The target is 50S ribosomal protein L17 from an unclassified Candidatus Peregrinibacteria, or possibly one domain of it: MRHRNKVKKLGLRKDHRTALLRNLTTSLILHDKIRTTEARAKVVSARFGRLMNIVQKKEAREAIRMTPKYLSNTDASRKLLEVLKPKYADRQSGFTRITRIGLRDGDKATLVQIELI

The starting binder is an antibody Fv: VH: EVQLVESGPALVKPTQTLTLTCSFSGFLIGDFDFSMSWIRQPPGKALEWLALISYHDDTEYITYSSSLKTRLTISKDTSKSQVVLTMTNMDPVDTATYYCARQFHFKTVKLSFLFLWGRGTLVTVSS VL: QPVLTQPPSASGTPGQRVTISCSGSSSNIGSYGVSWYQQVPGTAPKLLIYGNTGRFSGVPDRFSGSKSATSASLAISGLQSEDEADYYCAAGDKSDPDKVVFGGGTKLTVL

Folding the sequences together gives this model.
């Protein structure tokens, strides 16, 4: 019998959370701004900052190879490397702005807009 | 760092075929996944998009302006880092500055824009 | 005849805010992201705004874009003499997703 309760749902939750965060980061890059919960926006902001610092330090070919690990489609990877990287060449942090919109009706989570500066 | 330079004849006679070359350097990311287009501008008039060549997943995609489709051919010469535009049956109304440009085309979010332009080359069509 | 409609001219004084409109249809601006280009006479166009609102690399904060339905707008705040140029809007088109259609251009004069 499998010990499913003992396996710690962290793996399943981590896989779902990782996919969600990858998709949100992809959407931020493609749309320049997205709306989500404050908790998610803060994590997405940190992920984007980490990703930007990686591509700023890597040679172009290496950066291309690494971006699919963080992003869920190639259009986002192309925009990151060809548009956003040169835009932020003189910047090491602070690539996003988070603005509070209000509360979501259902669960009262704080709703925010995260946008690329 | 990345540069686009148009070259071709400054003067073409009516009915002749125009061949324009866009030489590019300094970008390696797009060797296998890039988009490049041609745009023209008659003197004192608006910009007109002509053609796009792009690569995606080792596949070449080409699109032409519908009004000029029968007169245009675009191709890439990988060995020379060049994109070539050919336009047949030139007429004095085709007198314009011709630009090549890098075009982003994001089908998933319906977005396209021209983020890097060459200097342009003036082509005059006259007897 | 350009597909997108812009006023042929606009003007303002230094420090003023000026807007340039761009009118299209559901097949272009209504469905696709808008970009804006600046062309100083005798030079190639330069990208200012992509995706309705995104500022391209090196573009000052005083340039901003917006879109509502089938119309778009470029705003220039704190107008400066070097902003005197021709301005073009552009978008994709449903007839062919790879295609770019331009506006007729707006000549901005700084008085």
């Amino acid at each position: 019998m499998r010990h499913r309760n003992k396996v710690k749902k962290l793996g399943l939750r981590k896989d779902h959370r990782t996919a969600l965060l990858r998709n949100l980061t992809t959407s931020l890059i493609l749309h320049d701004k997205i709306r989500t919960t404050e908790a998610r926006a803060k994590v997405v902001s940190a992920r984007f900052g980490r990703l930007m610092n990686i591509v700023q330090k890597k040679e172009a070919r290496e950066a291309i190879r690494m971006t699919p690990k963080y992003l869920s489609n190639t259009d986002a990877s192309r925009k990151l490397l060809e548009v956003l990287k040169p835009k932020y060449a003189d910047r090491q942090s602070g690539f996003t702005r988070i603005t509070r919109i209000g509360l979501r009706d259902g669960d009262k989570a704080t709703l925010v807009q995260i946008e690329l500066i | 760092e990345v540069q686009l330079v148009e070259s071709g004849p400054a003067l073409v006679k009516p009915t002749q075929t125009l061949t324009l070359t866009c030489s590019f350097s300094g970008f390696l990311i797009g060797d296998f996944d890039f988009s490049m287009s041609w745009i023209r501008q008659p003197p004192g008039k608006a910009l007109e998009w002509l053609a796009l060549i792009s690569y995606h997943d080792d596949t070449e995609y080409i699109t032409y302006s519908s009004s000029l489709k029968t007169r245009l051919t675009i191709s890439k010469d990988t060995s020379k880092s060049q994109v070539v535009l050919t336009m047949t049956n030139m007429d004095p109304v085709d007198t314009a500055t011709y630009y090549c440009a890098r075009q982003f085309h994001f089908k998933t979010v319906k977005l396209s824009f021209l983020f890097l332009w060459g200097r342009g080359t003036l082509v005059t069509v006259s007897s | 005849q350009p597909v997108l409609t812009q006023p042929p001219s606009a003007s303002g004084t230094p420090g003023q805010r000026v807007t340039i409109s761009c009118s299209g249809s559901s097949s272009n601006i209504g469905s696709y992201g808008v970009s804006w280009y600046q062309q100083v006479p005798g030079t190639a166009p330069k990208l200012l705004i992509y995706g309705n609102t995104g500022r391209f690399s090196g573009v000052p904060d005083r340039f901003s874009g917006s879109k509502s339905a089938t119309s778009a707008s470029l705003a220039i705040s704190g107008l400066q003499s070097e902003d005197e140029a021709d301005y073009y809007c552009a978008a994709g088109d449903k007839s062919d997703p790879d295609k770019v259609v331009f506006g007729g251009g707006t000549k901005l004069t700084v008085l």

The site is mostly helical. It takes in Leu30, His31 and the loop residue Asp32, a patch of Ala60, Arg61 and Ile64, and a heavily charged stretch from Thr74 to Lys87. Binder residues are marked HC (heavy chain) or LC (light chain) and numbered sequentially along each chain; unmarked residues are the target's. All structures here, and all verdicts on whether binding rises, falls or holds, come from computation rather than measurement.

The first step makes LC G54Y in CDR-L2, where the glycine only grazes Asp32. The variant ranks worse than the starting design, which remains the incumbent, the best so far. No reliable pose emerges, so crowding by the ring is only a guess.

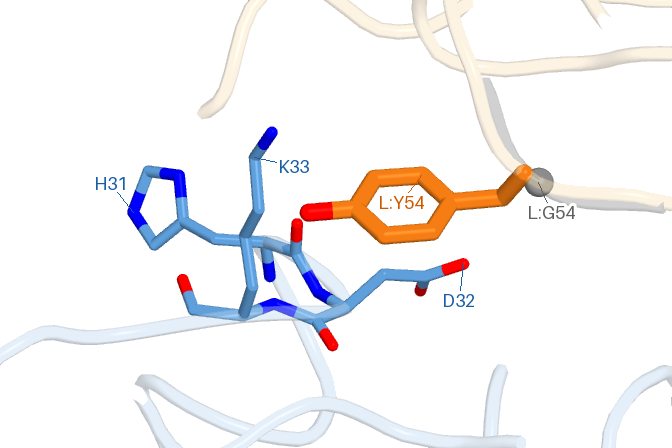
LC G54Y is laid onto the earlier design's pose near His31, Asp32 and Lys33, with the old side chain gray, the new one orange and target residues blue. Each close-up shows one of several predicted models, with close polar atoms joined by dashes; a bond that most other predictions lack is treated as absent in the text.

The next step pairs HC D33P with HC H105F. Both original residues brush Arg78, and the histidine also brushes Asp75. The prediction is essentially level, and the incumbent stays. The proline rests against Arg78 while the phenylalanine remains peripheral. A new salt bridge from HC Asp31 to Arg61 and a hydrogen bond from HC Ser35 to Arg78 bring no net advantage.

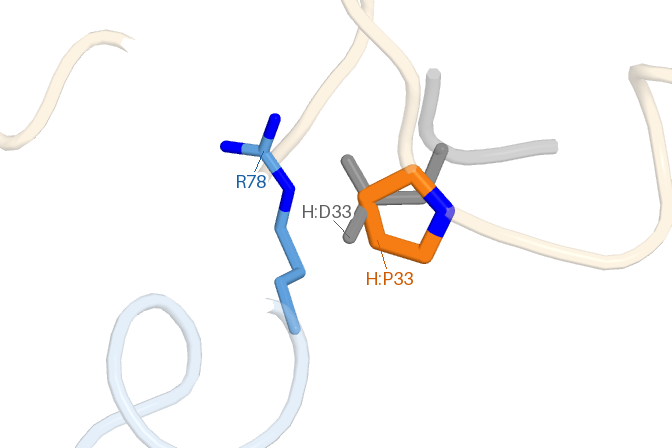
HC D33P is shown beside Arg78.

Step three combines HC D58K, at a position without lasting target contact, and LC G54S, again beside Asp32. This design comes out ahead and becomes the incumbent. LC Ser54 hydrogen-bonds to Asp32, whereas HC Lys58 finds no steady partner. A small hydroxyl donor suits a carboxylate and is the visible explanation, though the lysine's share cannot be separated.

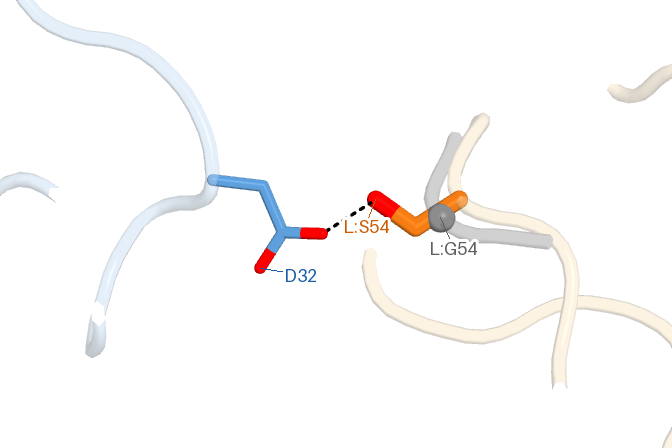
LC G54S is shown beside Asp32.

HC S35Q and LC P97S follow. The serine, in CDR-H1, scarcely reaches Arg78, and the proline has no stable contact. The pair ranks better, and both are carried forward. HC Gln35 lies against Arg78 and hydrogen-bonds to it, while LC Ser97 stays uninvolved. Nearby, hydrogen bonds form from HC Asp33 to Thr74 and from the HC Gln103 backbone to Arg78, and HC Phe104 settles against Asp75. Glutamine's longer reach plausibly helps, but it is not tested alone.

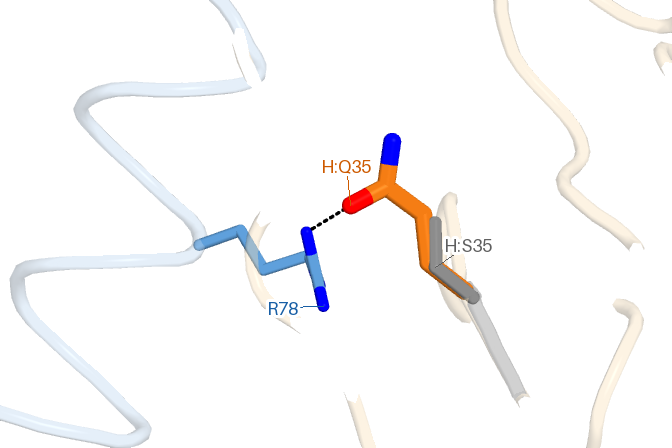
HC S35Q is shown with Arg78.

Step five makes two conservative substitutions: HC L114I, where the leucine has no steady contact, and LC F56Y, where the ring rests on Val83. The result falls behind the incumbent. The tyrosine still meets Val83 and the isoleucine engages nothing, but HC Phe104 loses its packing on Asp75. Contacts at the substituted positions do not explain the setback.

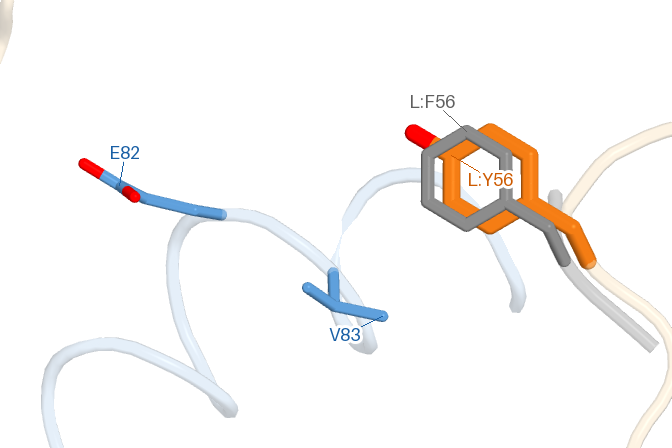
LC F56Y is shown with Glu82 and Val83.

HC F104M comes alone, replacing a CDR-H3 ring that now lies against Asp75 and Lys79. It ranks far better and takes over as incumbent. The methionine packs along Arg78, Lys79, Glu82 and Val83. HC Phe106 and HC Leu111 also close on Lys79, although LC Ser57 gives up its packing on Pro86. Long charged side chains have nonpolar stems, and a flexible, unbranched methionine probably fits among them better than a rigid ring.

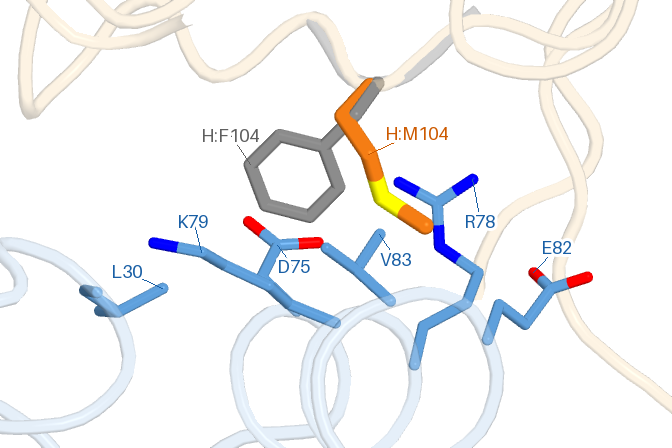
HC F104M is shown among Leu30, Asp75, Arg78, Lys79, Glu82 and Val83.

In step seven, HC V109P alters a contact with Leu30 and His31, and LC S57T one with Lys87. The ranking hardly moves, and neither is kept. Both new residues retain those partners, while HC Leu111 slips off Lys79. These positions appear to tolerate side chains of similar size.

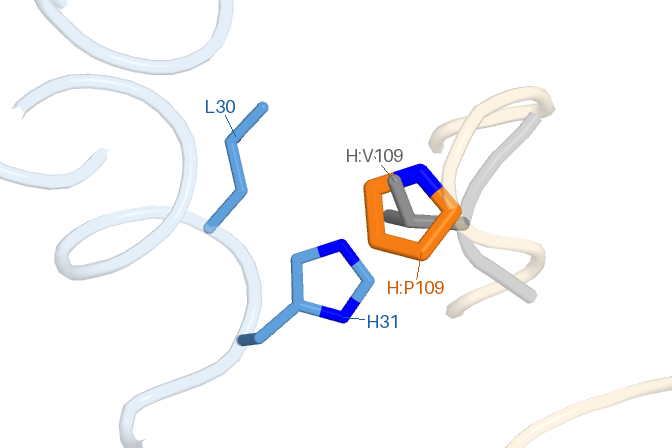
HC V109P is shown with Leu30 and His31.

Next come HC F32A and HC F106N. The first phenylalanine sits on Ile64, and the second spans Leu30, Asp75, Arg78 and Lys79. The variant comes out far behind. The alanine hardly reaches Ile64, and the asparagine offers only a hydrogen bond to Asp75. HC Met104 also loses Glu82 and Val83, and the salt bridge from HC Asp31 to Arg61 breaks. Lost nonpolar packing is the likely cause, with each ring's share unknown.

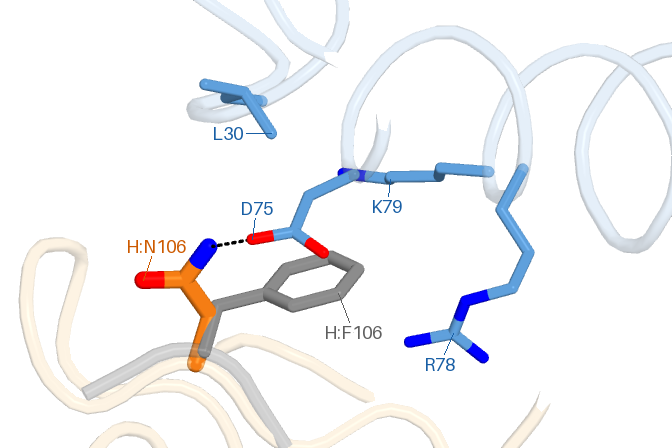
HC F106N is shown with Leu30, Asp75, Arg78 and Lys79.

Step nine introduces HC Q103Y, where the glutamine skims Arg78, and HC F115K, where the ring covers Glu82 and Val83. It ranks far worse than the incumbent. The tyrosine makes no steady contact, while the lysine forms a salt bridge with Glu82 and a hydrogen bond to its backbone. The CDR-H3 backbone gains hydrogen bonds to Asp75 and Arg78, but HC Gln35 releases Arg78 and HC Asp33 releases Thr74. The new polar contacts apparently cannot repay the lost packing and the disturbance to CDR-H1.

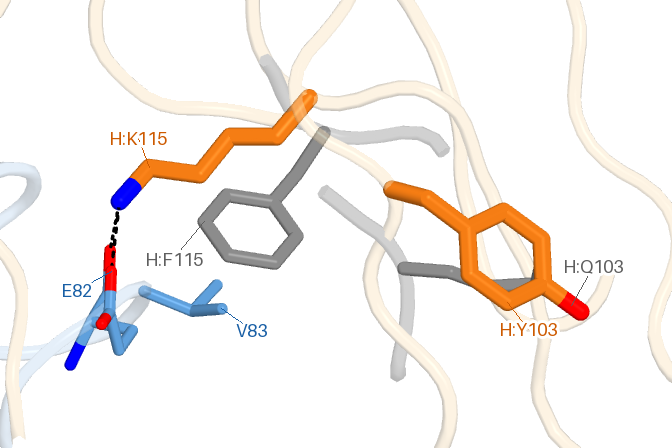
HC F115K and HC Q103Y are shown with Glu82 and Val83.

HC L28V is then tried with LC Y50K. The leucine leans on Arg61. The tyrosine, a framework residue, hydrogen-bonds to Asp32 and lies against Asp32, Lys79 and Val83. The prediction puts this pair far behind. Without a trustworthy pose, the new contacts are unknown. Losing the ring and placing a positive charge near Lys79 could both hurt, though the valine may contribute.

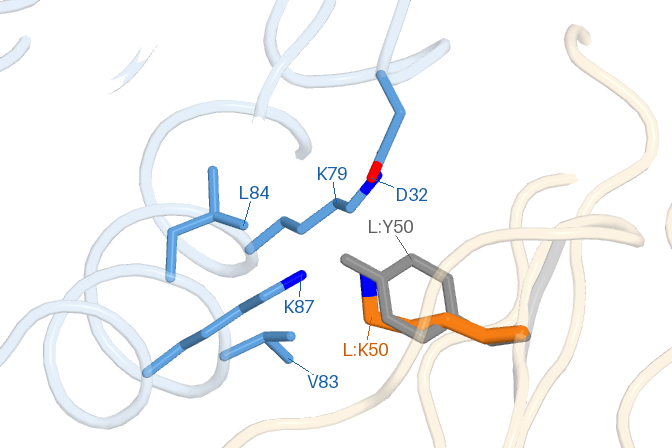
LC Y50K is laid onto the earlier design's pose with Asp32, Lys79, Val83, Leu84 and Lys87.

Step eleven, HC F32L, revisits the ring on Ile64. It ranks about even, so the phenylalanine stays. Leucine keeps Ile64 and adds Arg78, to which the HC Asp33 backbone now hydrogen-bonds. Aromaticity seems dispensable here when a sizeable nonpolar side chain remains.

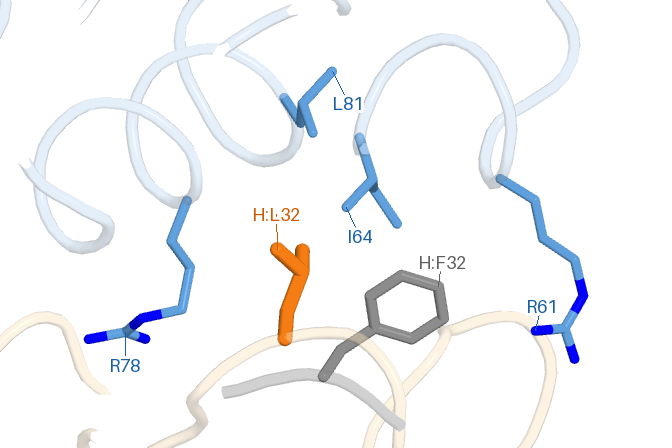
HC F32L is shown with Arg61, Ile64, Arg78 and Leu81.

HC M104E and HC L111H replace the methionine lying along Arg78, Lys79, Glu82 and Val83 and the leucine touching Lys79. Together they rank far worse. The glutamate packs only against Arg78, forming a salt bridge with it, but sits close to the like-charged Glu82. The histidine has no lasting contact. Although the HC His105 backbone gains a hydrogen bond to Arg78, HC Gln35 loses that residue and HC Asp31 loses Arg61. Repulsion and reduced packing probably outweigh the new ion pair.

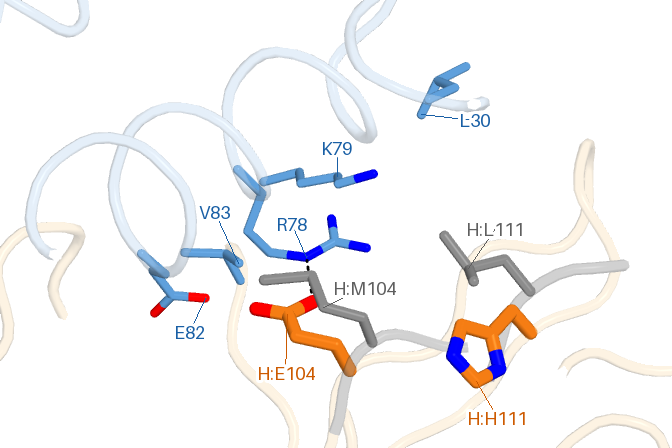
HC M104E and HC L111H are shown with Leu30, Arg78, Lys79, Glu82 and Val83.

Step thirteen makes HC L28D, at the contact with Arg61, and HC D33Q, at the hydrogen bond to Thr74. The outcome is a near tie, and the incumbent holds. The glutamine keeps that bond and packs against Thr74 and Arg78, and HC Ile29 meets Ile64. However, HC Asp28 lies near the negative Glu82, and HC Asp31 loses its bridge to Arg61. Gains and losses may cancel.

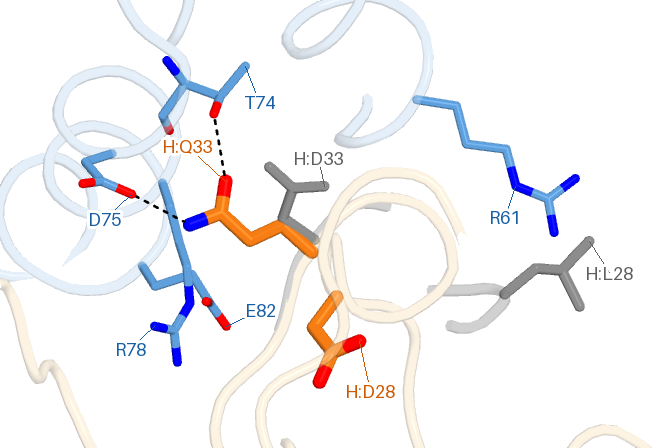
HC D33Q and HC L28D are shown with Arg61, Thr74, Asp75, Arg78 and Glu82.

HC Q35E and HC M104L change the glutamine bonded to Arg78 and the methionine reaching from Arg78 to Val83. This variant comes out behind. The glutamate packs against Arg78 and forms a salt bridge with it, and HC Asp33 also leans on that arginine. The leucine, however, keeps only Arg78, and HC Leu111 leaves Lys79. A shorter, branched side chain may be unable to follow methionine's path, though the glutamate could share responsibility.

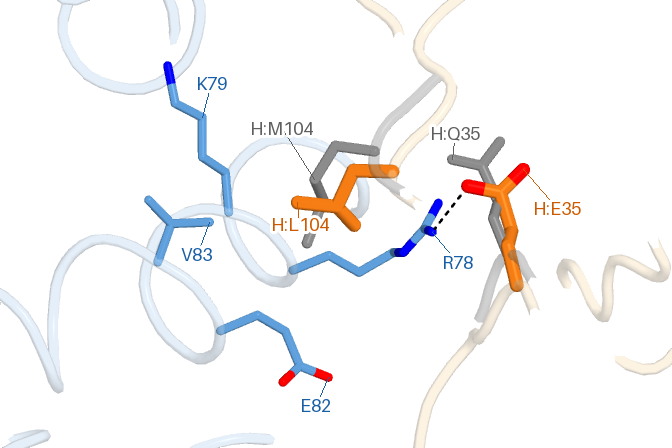
HC M104L and HC Q35E are shown with Arg78, Lys79, Glu82 and Val83.

The best design overall is the incumbent from step six, carrying HC S35Q, HC D58K, HC F104M, LC G54S and LC P97S. It ranks far better than the start, and its interface is predicted with confidence.

Its sequence is: VH: EVQLVESGPALVKPTQTLTLTCSFSGFLIGDFDFQMSWIRQPPGKALEWLALISYHDKTEYITYSSSLKTRLTISKDTSKSQVVLTMTNMDPVDTATYYCARQMHFKTVKLSFLFLWGRGTLVTVSS VL: QPVLTQPPSASGTPGQRVTISCSGSSSNIGSYGVSWYQQVPGTAPKLLIYGNTSRFSGVPDRFSGSKSATSASLAISGLQSEDEADYYCAAGDKSDSDKVVFGGGTKLTVL

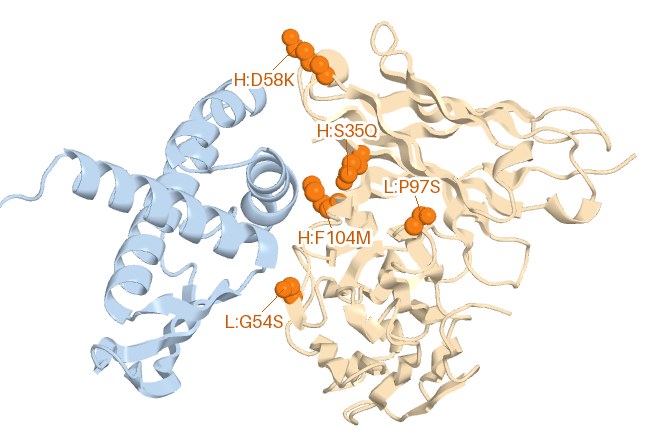
The whole final complex shows the target in pale blue and the binder in pale orange, with side chains that differ from the start as orange spheres.

The predictions favor a binder that covers the stems of Arg78, Lys79 and Glu82, together with Val83, with nonpolar side chains. The clearest case is flexible methionine at HC 104, the only gain traced to a single substitution. Around it, the favored design keeps rings at HC Phe106, HC Phe115 and LC Tyr50, with HC Leu111, HC Phe113 and LC Phe56 completing the cover. Neutral hydrogen-bonding groups, HC Gln35 for Arg78 and the small LC Ser54 for Asp32, accompany better rankings, although each arrives with a second substitution. HC 32 accepts phenylalanine or leucine against Ile64, and HC 109 and LC 57 tolerate the modest changes tried.

The predictions disfavor bulky tyrosine at LC 54 and, on the evidence of paired substitutions, trading the central packing residues for polar or charged ones. Although the site is rich in charges, the variants that gain a salt bridge at the expense of that packing all rank behind.